User: The target is a cupin type-2 domain-containing protein from Bacillaceae.

Target sequence: MEQSKRQHVIGDEHMGYSYELLAKSRFSSVEPTIVHVTPKDQNVRHDPYTHTEDEFIYILQGTIELFYDDDTYEMSQGDTAYFKGSKPHLFVPVDNIGAKVLTIFIENP

Starting nanobody: QVQLQESGGGLVQAGGSLRLSCAASGSISDLTMYTWYRQAPGKQREWVATMMMHGRLPYASSVEGRFTLSRDNAKNTVYLQMNSLKPEDTAVYYCNLSTEDGSYWGQGTQVTVSS

Co-folded model of the target and the binder:
């Protein structure tokens, strides 16, 4: 029997992301995903975004610049961050390889 | 097969409001995301907001606080309430429905904001 298929959904060409949903539940305050950050050379334009959920992230592969509020942080494989999703943020690609980011969205009580 | 129809565009003065609708018809799976994009003449298509599965509503920071997503499940319709409109919001607005089997686009609705 095959494992459950992951859904690959394009959220915004301008952000340069696609989302891989790792768990399906209507009753969970936690939504684990893999964010696939598109390589820099694919002419992707990015605007920072907000949402009510907090995020925990873990860089699975590659390197990004995390834009968060007014600051920028370089993050490479193995790095983690936890932040308020209500602050403007964006995963910015830094090379022509792109990145995979384990991203756990956490509903803010 | 899914078909999308956008509506609610028009001409409005700066500071005004419009509500766009994206009505979906056909067989729609439970695992869906609705996304609003916009495209001004000569510009790349720009992401505006997404209604994600499980209710998450990310917005582009350029529209945060001014635009609001909502849904009427009985009508299979997603709405984009656009308040405090600015001339730079002028564009054709497109609805995209993403599913496990692919994505679907509407034909777009024109929004024009005059100064």
């Amino acid at each position: 029997m095959e494992q459950s298929k992951r859904q690959h959904v394009i959220g915004d060409e301008h952000m340069g992301y696609s989302y891989e949903l790792l768990a399906k539940s209507r009753f969970s305050s936690v939504e684990p995903t893999i964010v696939h950050v598109t390589p820099k050379d694919q002419n992707v334009r990015h605007d920072p975004y907000t949402h009510t959920e907090d995020e925990f992230i873990y860089i699975l592969q590659g390197t990004i610049e995390l834009f968060y509020d007014d600051d920028t942080y370089e993050m490479s494989q193995g790095d983690t961050a936890y932040f308020k999703g209500s602050k403007p943020h964006l995963f910015v690609p830094v090379d022509n390889i792109g990145a995979k980011v384990l991203t756990i969205f956490i509903e803010n009580p | 097969q899914v078909q999308l129809q956008e509506s609610g565009g028009g001409l409005v003065q700066a500071g005004g409001s419009l509500r766009l609708s994206c009505a979906a018809s056909g067989s729609i799976s439970d695992l869906t995301m609705y996304t609003w994009y916009r495209q001004a003449p000569g510009k790349q298509r720009e992401w505006v907001a997404t209604m994600m599965m499980h209710g998450r509503l990310p917005y582009a920071s350029s529209v945060e606080g001014r635009f609001t997503l909502s849904r009427d499940n009985a009508k299979n319709t997603v709405y984009l309430q656009m308040n405090s409109l600015k001339p730079e919001d002028t564009a054709v607005y497109y609805c995209n429905l993403s599913t496990e089997d692919g994505s679907y686009w509407g034909q777009g609705t024109q929004v024009t904001v005059s100064s």

Expert: All structures here are modelled, and each effect reflects how a structure predictor rates the interface rather than any measurement.

User: Numbering each chain sequentially, what does M52R do in the nanobody's CDR2?

Expert: It underperforms in silico. Neither version docks convincingly, so contacts offer no explanation. The starting nanobody remains the parent sequence.

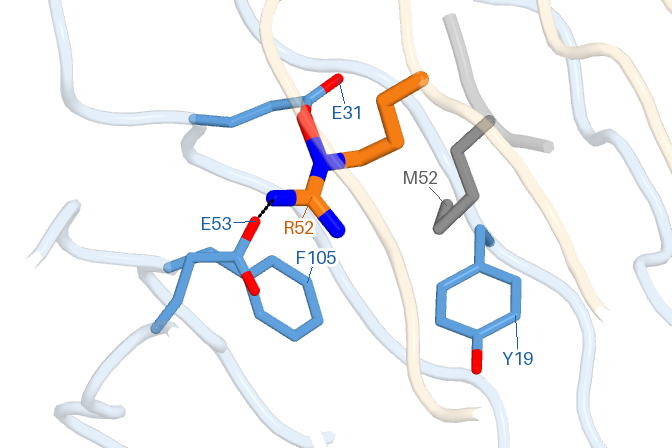
M52R near target Tyr19, Glu31 and Glu53, with old side chains gray, new ones orange and target residues blue. Each close-up shows one of several predicted models, with close polar atoms joined by dashes; a bond that most other predictions lack is treated as absent in the text.

User: What about L57D+Y59R, also in CDR2?

Expert: The calculation disfavors the pair, and it is dropped. The binding mode is still uncertain, leaving the cause unclear.

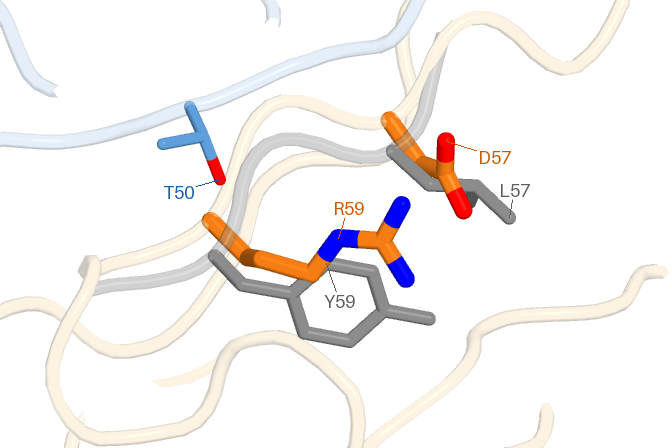
L57D+Y59R near target Thr50.

User: And L57K+P58M in the same loop?

Expert: Predicted binding is stronger, and this becomes the parent sequence. A credible complex appears, with Met58 against target Tyr49 and His51, and Lys57 grazing target Thr50 and His51. Replacing proline may free the backbone while adding a flexible nonpolar side chain, though this step cannot separate the two substitutions.

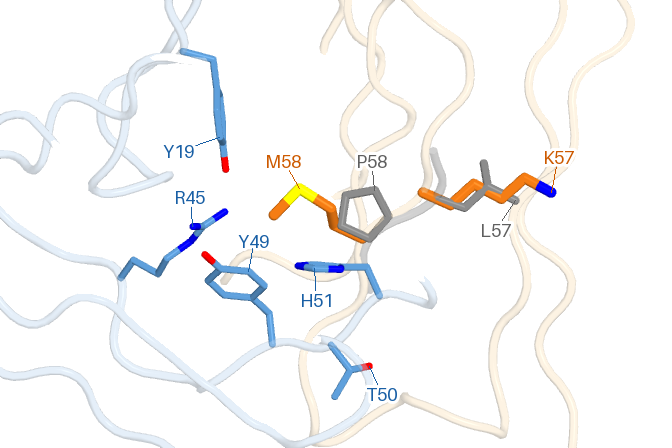
L57K+P58M near target Tyr49, Thr50 and His51.

User: What happens next door with Y59K?

Expert: The calculation is essentially indifferent, so Tyr59 stays. Both residues hydrogen-bond to target Thr50 backbone to backbone, which probably explains why the side chain matters little.

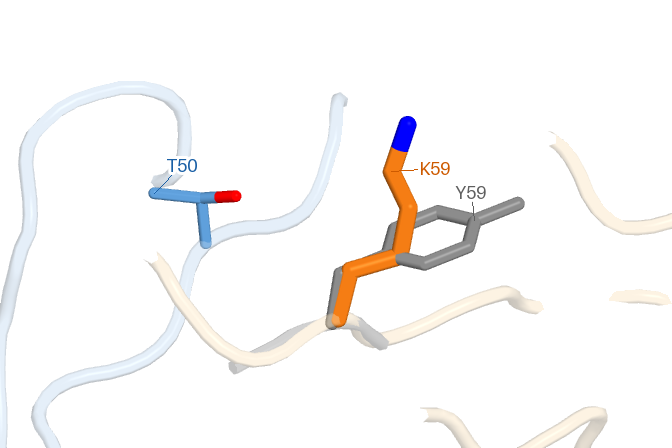
Y59K beside target Thr50.

User: How does R56K fare in CDR2?

Expert: Predicted binding is about the same, and Arg56 is retained. Arginine forms a salt bridge with target Glu31 and rests against target Glu53 and Phe105. Lysine keeps the latter two neighbors and bridges to Glu53 instead, while binder Met33 loses target Tyr19. Either positive side chain seems to suit this acidic patch.

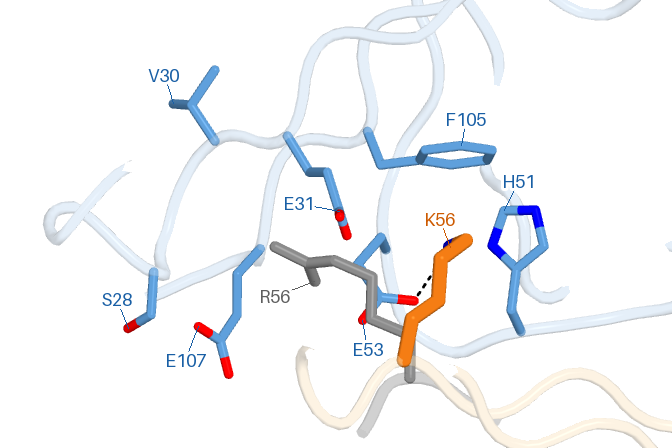
R56K among target Glu31, Glu53 and Phe105.

User: What does M53F do in that loop?

Expert: It is predicted to boost binding and joins the parent sequence. Methionine lies against target Ile10 and Leu21, whereas phenylalanine covers Tyr19, Leu21, Glu31 and Thr33. Its flat ring plausibly fits this strand surface better. Binder Arg56 also gains contact with target Glu107.

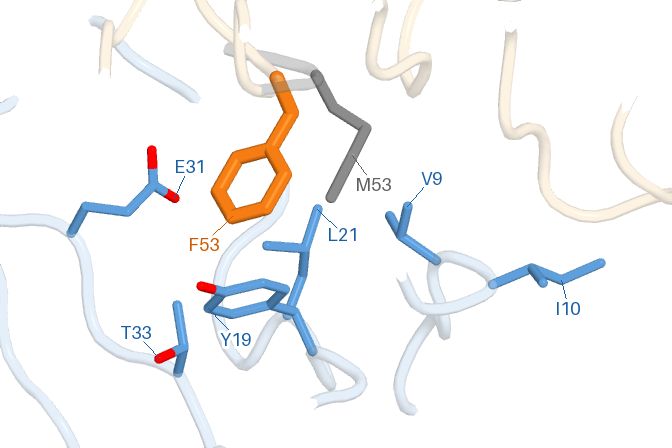
M53F with target Ile10, Tyr19, Leu21, Glu31 and Thr33.

User: And T35R, in CDR1?

Expert: This is disfavored by the calculation, so Thr35 stays. Threonine has no lasting contact, and arginine adds a salt bridge to target Asp12. However, binder Arg56 loses its bridge to target Glu107, suggesting that the bulkier residue shifts the interface at a net cost.

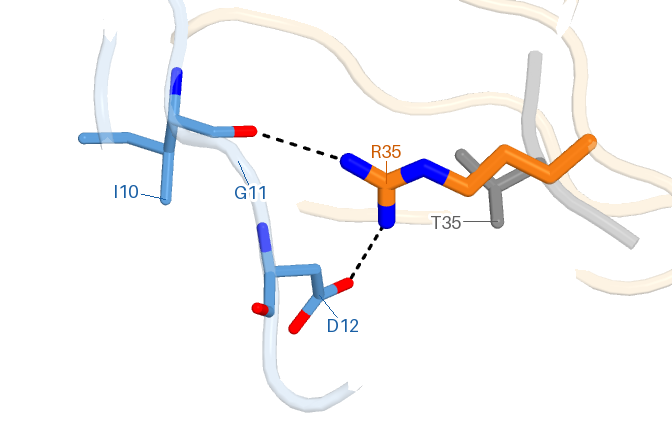
T35R near target Gly11 and Asp12.

User: Back in CDR2, what about F53I?

Expert: Predicted binding is weaker, and Phe53 is kept. Isoleucine holds none of the ring's contacts with target Tyr19, Leu21, Glu31 and Thr33. Binder Leu31 and Met33 also lose target Leu21 and Tyr19, respectively. Hydrophobicity alone appears insufficient, as the short, branched side chain may lack the reach.

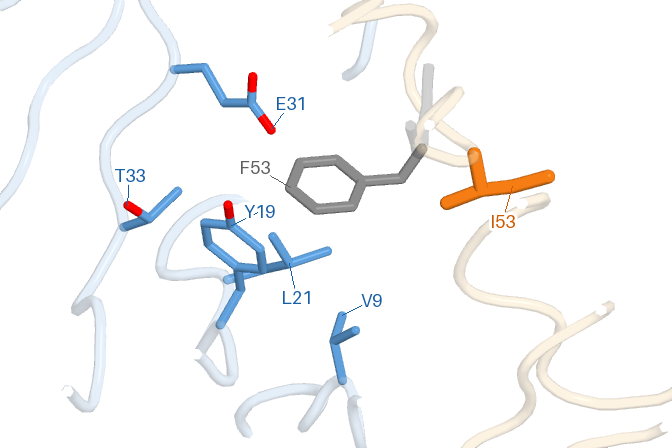
F53I with target Tyr19, Leu21, Glu31 and Thr33.

User: What is the effect of M58N?

Expert: It is predicted to diminish binding and is discarded. Methionine now sits among target Tyr49, His51 and Phe105, while asparagine reaches only Tyr49. Binder Arg56 also loses its bridges to target Glu53 and Glu107. A short polar amide is probably a poor match for these rings.

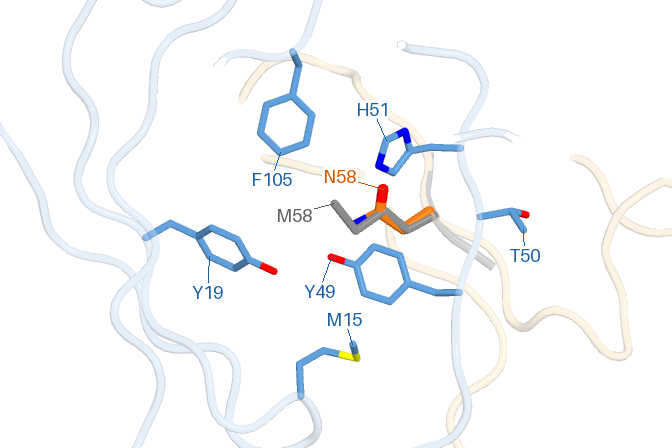
M58N among target Tyr49, His51 and Phe105.

User: How about F53R?

Expert: It underperforms in silico, so phenylalanine remains. Arginine keeps target Leu21, forms a salt bridge with Glu31 and hydrogen-bonds to the Ala23 backbone, but gives up Tyr19 and Thr33. The new polar bonds apparently do not repay the lost ring packing.

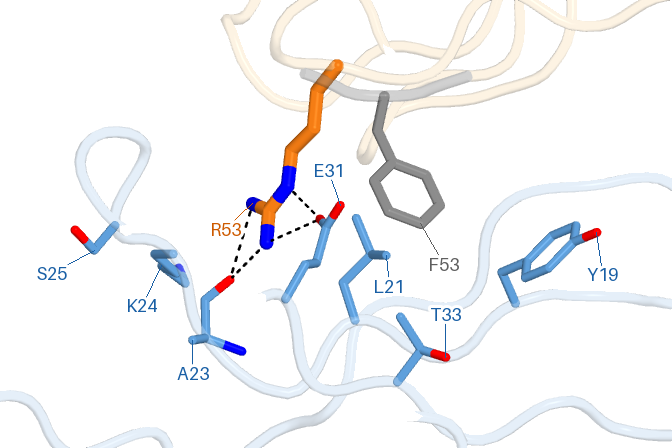
F53R with target Tyr19, Leu21, Ala23 and Glu31.

User: What do M52V+R56H do together in CDR2?

Expert: The calculation disfavors them, and neither is kept. Valine loses methionine's contact with target Tyr19. Histidine touches target His51 and Phe105 and hydrogen-bonds to Glu53, but, being mostly uncharged, replaces none of arginine's bridges to Glu31, Glu53 and Glu107. Either loss could be responsible.

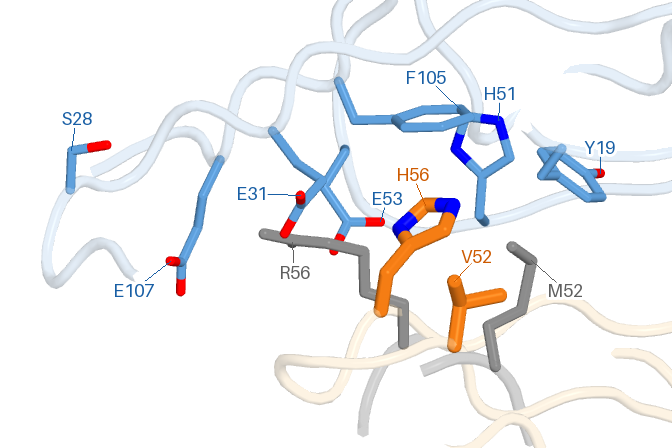
M52V+R56H near target Tyr19, Glu31, Glu53 and Glu107.

User: Over in CDR3, what about D101M?

Expert: It performs about equally in silico, and Asp101 stays. Neither side chain engages the target consistently, which fits the lack of effect.

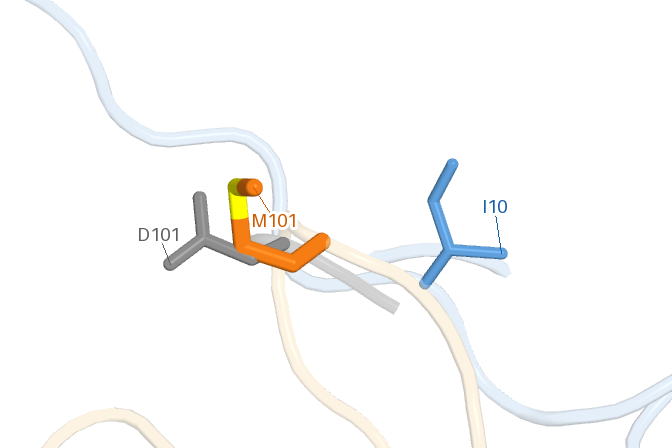
D101M near target Ile10.

User: And M33E+R56S, spanning CDR1 and CDR2?

Expert: Predicted binding is far weaker, and the parent sequence stands. The model can no longer place the nanobody reliably. Met33 had rested on target Val9 and Tyr19, and Arg56 had bridged the target glutamates. Putting an acid on a nonpolar patch and removing that positive charge could both hurt, but their shares are unknown.

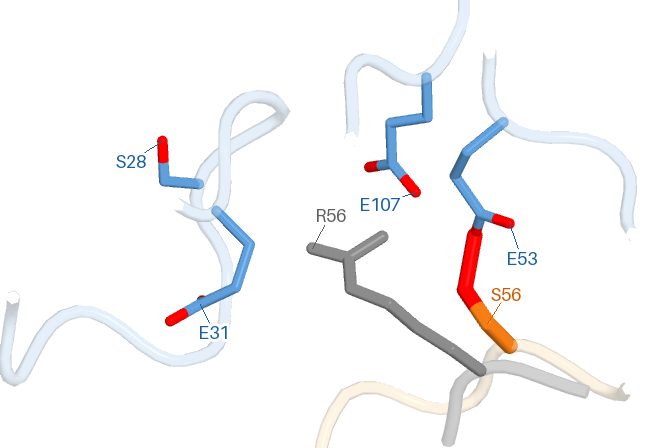
R56S near target Glu31, Glu53 and Glu107.

User: What comes of L31M+F53Y, in the same two loops?

Expert: The pair is predicted to diminish binding and is set aside. Met31 keeps leucine's contact with target Leu21 and adds Gln7. Tyr53 retains only Leu21 from phenylalanine's patch, and binder Arg56 loses target Glu107. The added hydroxyl may displace the ring, although tyrosine is not tested alone.

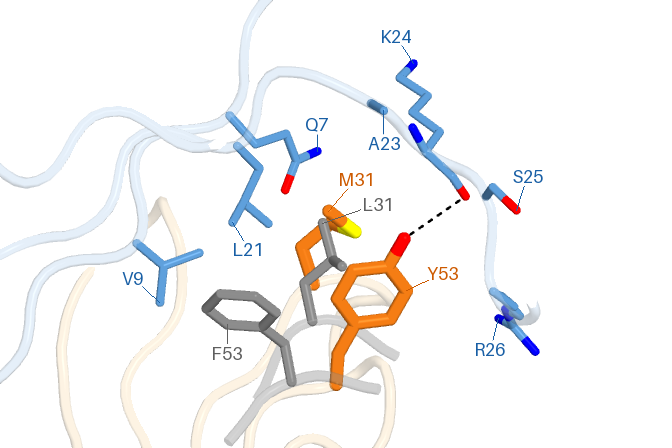
L31M+F53Y near target Gln7 and Leu21.

User: What does M52R do in the current parent sequence?

Expert: Here it outperforms in silico and is carried forward. Like methionine, arginine lies against target Tyr19, but it adds Phe105 and salt bridges to Glu31 and Glu53. The same substitution was disfavored in the starting nanobody, so its benefit probably depends on the intervening CDR2 changes positioning it beside those acids.

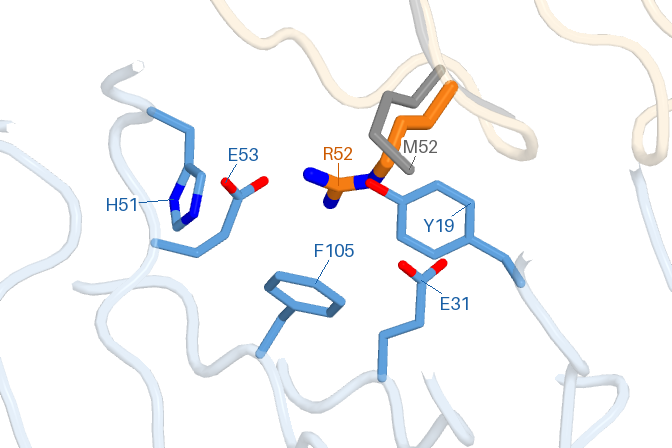
M52R among target Tyr19, Glu31, Glu53 and Phe105.

User: How about T50R+S98K, in CDR2 and CDR3?

Expert: The calculation strongly disfavors this step, so both are dropped. Binder Thr50 sits against target Met15, and Ser98 only skims the target loop from Val9 to Asp12. Arg50 and Lys98 form bridges to target Asp12 and Glu13, respectively. Yet binder Tyr37 loses its hydrogen bond and packing with Asp12, and Arg52 loses target Tyr19. The long side chains may crowd this region, though neither can be singled out.

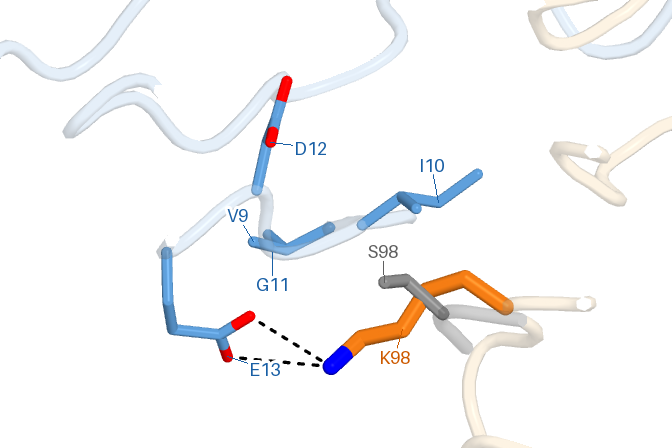
S98K beside target Gly11, Asp12 and Glu13.

User: What happens with L31R in CDR1?

Expert: It is favored by the calculation and enters the parent sequence. Leucine touches target Gln7 and Leu21, and arginine keeps only Leu21, so its own contacts don't explain the gain. The benefit may be indirect: binder Ser98 gains a hydrogen bond to the target Gly11 backbone, and Glu100 meets target Ile10. Meanwhile, binder Arg52 loses its bridge to target Glu31.

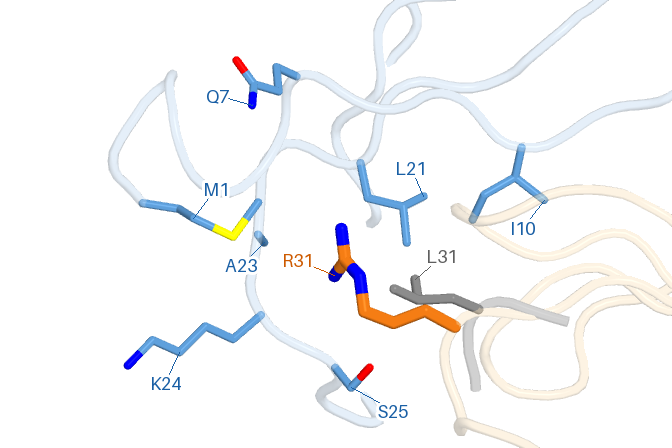
L31R near target Gln7, Ile10 and Leu21.

User: And H54G, in CDR2?

Expert: Predicted binding is weaker, so His54 stays. Histidine rests on target Ser25 and hydrogen-bonds to Glu31, whereas glycine merely brushes Arg26. Binder Met33, Tyr37 and Thr50 also lose contacts with target Met15. Although Arg52 regains its Glu31 bridge, removing the side chain may loosen the wider interface.

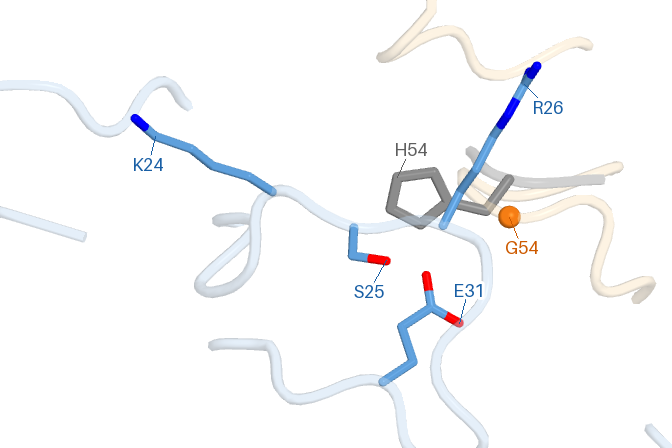
H54G near target Ser25, Arg26 and Glu31.

User: Which design comes out best overall?

Expert: The nanobody carrying L31R+M52R+M53F+L57K+P58M. Its predicted binding is far stronger than the starting design's, and its interface is modelled with confidence.

Final sequence: QVQLQESGGGLVQAGGSLRLSCAASGSISDRTMYTWYRQAPGKQREWVATMRFHGRKMYASSVEGRFTLSRDNAKNTVYLQMNSLKPEDTAVYYCNLSTEDGSYWGQGTQVTVSS

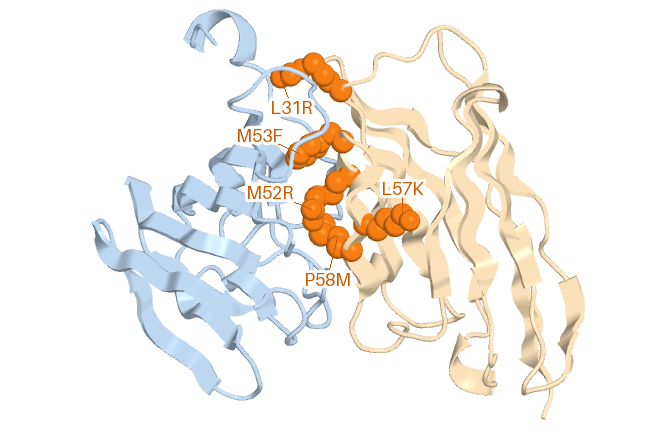
The whole final complex, with the target pale blue, the nanobody pale orange and side chains that differ from the start as orange spheres.

User: What does this target want from a binder?

Expert: The predictions favor an interface centered on CDR2. Binder positions 52 and 56 suit long, positive side chains facing the target's acidic patch of Glu31, Glu53 and Glu107. Arginine serves at both once the loop is positioned, and lysine does about as well at 56 in an earlier parent sequence.

Beside those charges, the calculation prefers phenylalanine at 53, over target Tyr19 and Leu21, and methionine at 58, against target Tyr49 and His51. His54 supplies a hydrogen bond to target Glu31, while position 59 contributes through its backbone. In CDR1, Met33 provides nonpolar packing, and arginine is favored at 31 for less clear reasons. Framework Tyr37 holds the target's Asp12 to Met15 loop.

The predictions argue against isoleucine or arginine at 53, asparagine at 58, glycine at 54, and combinations that strip both the charge at 56 and nearby nonpolar packing. They also disfavor long, positive side chains at 35, or at 50 and 98 together, where new salt bridges to target Asp12 or Glu13 come at the expense of existing contacts.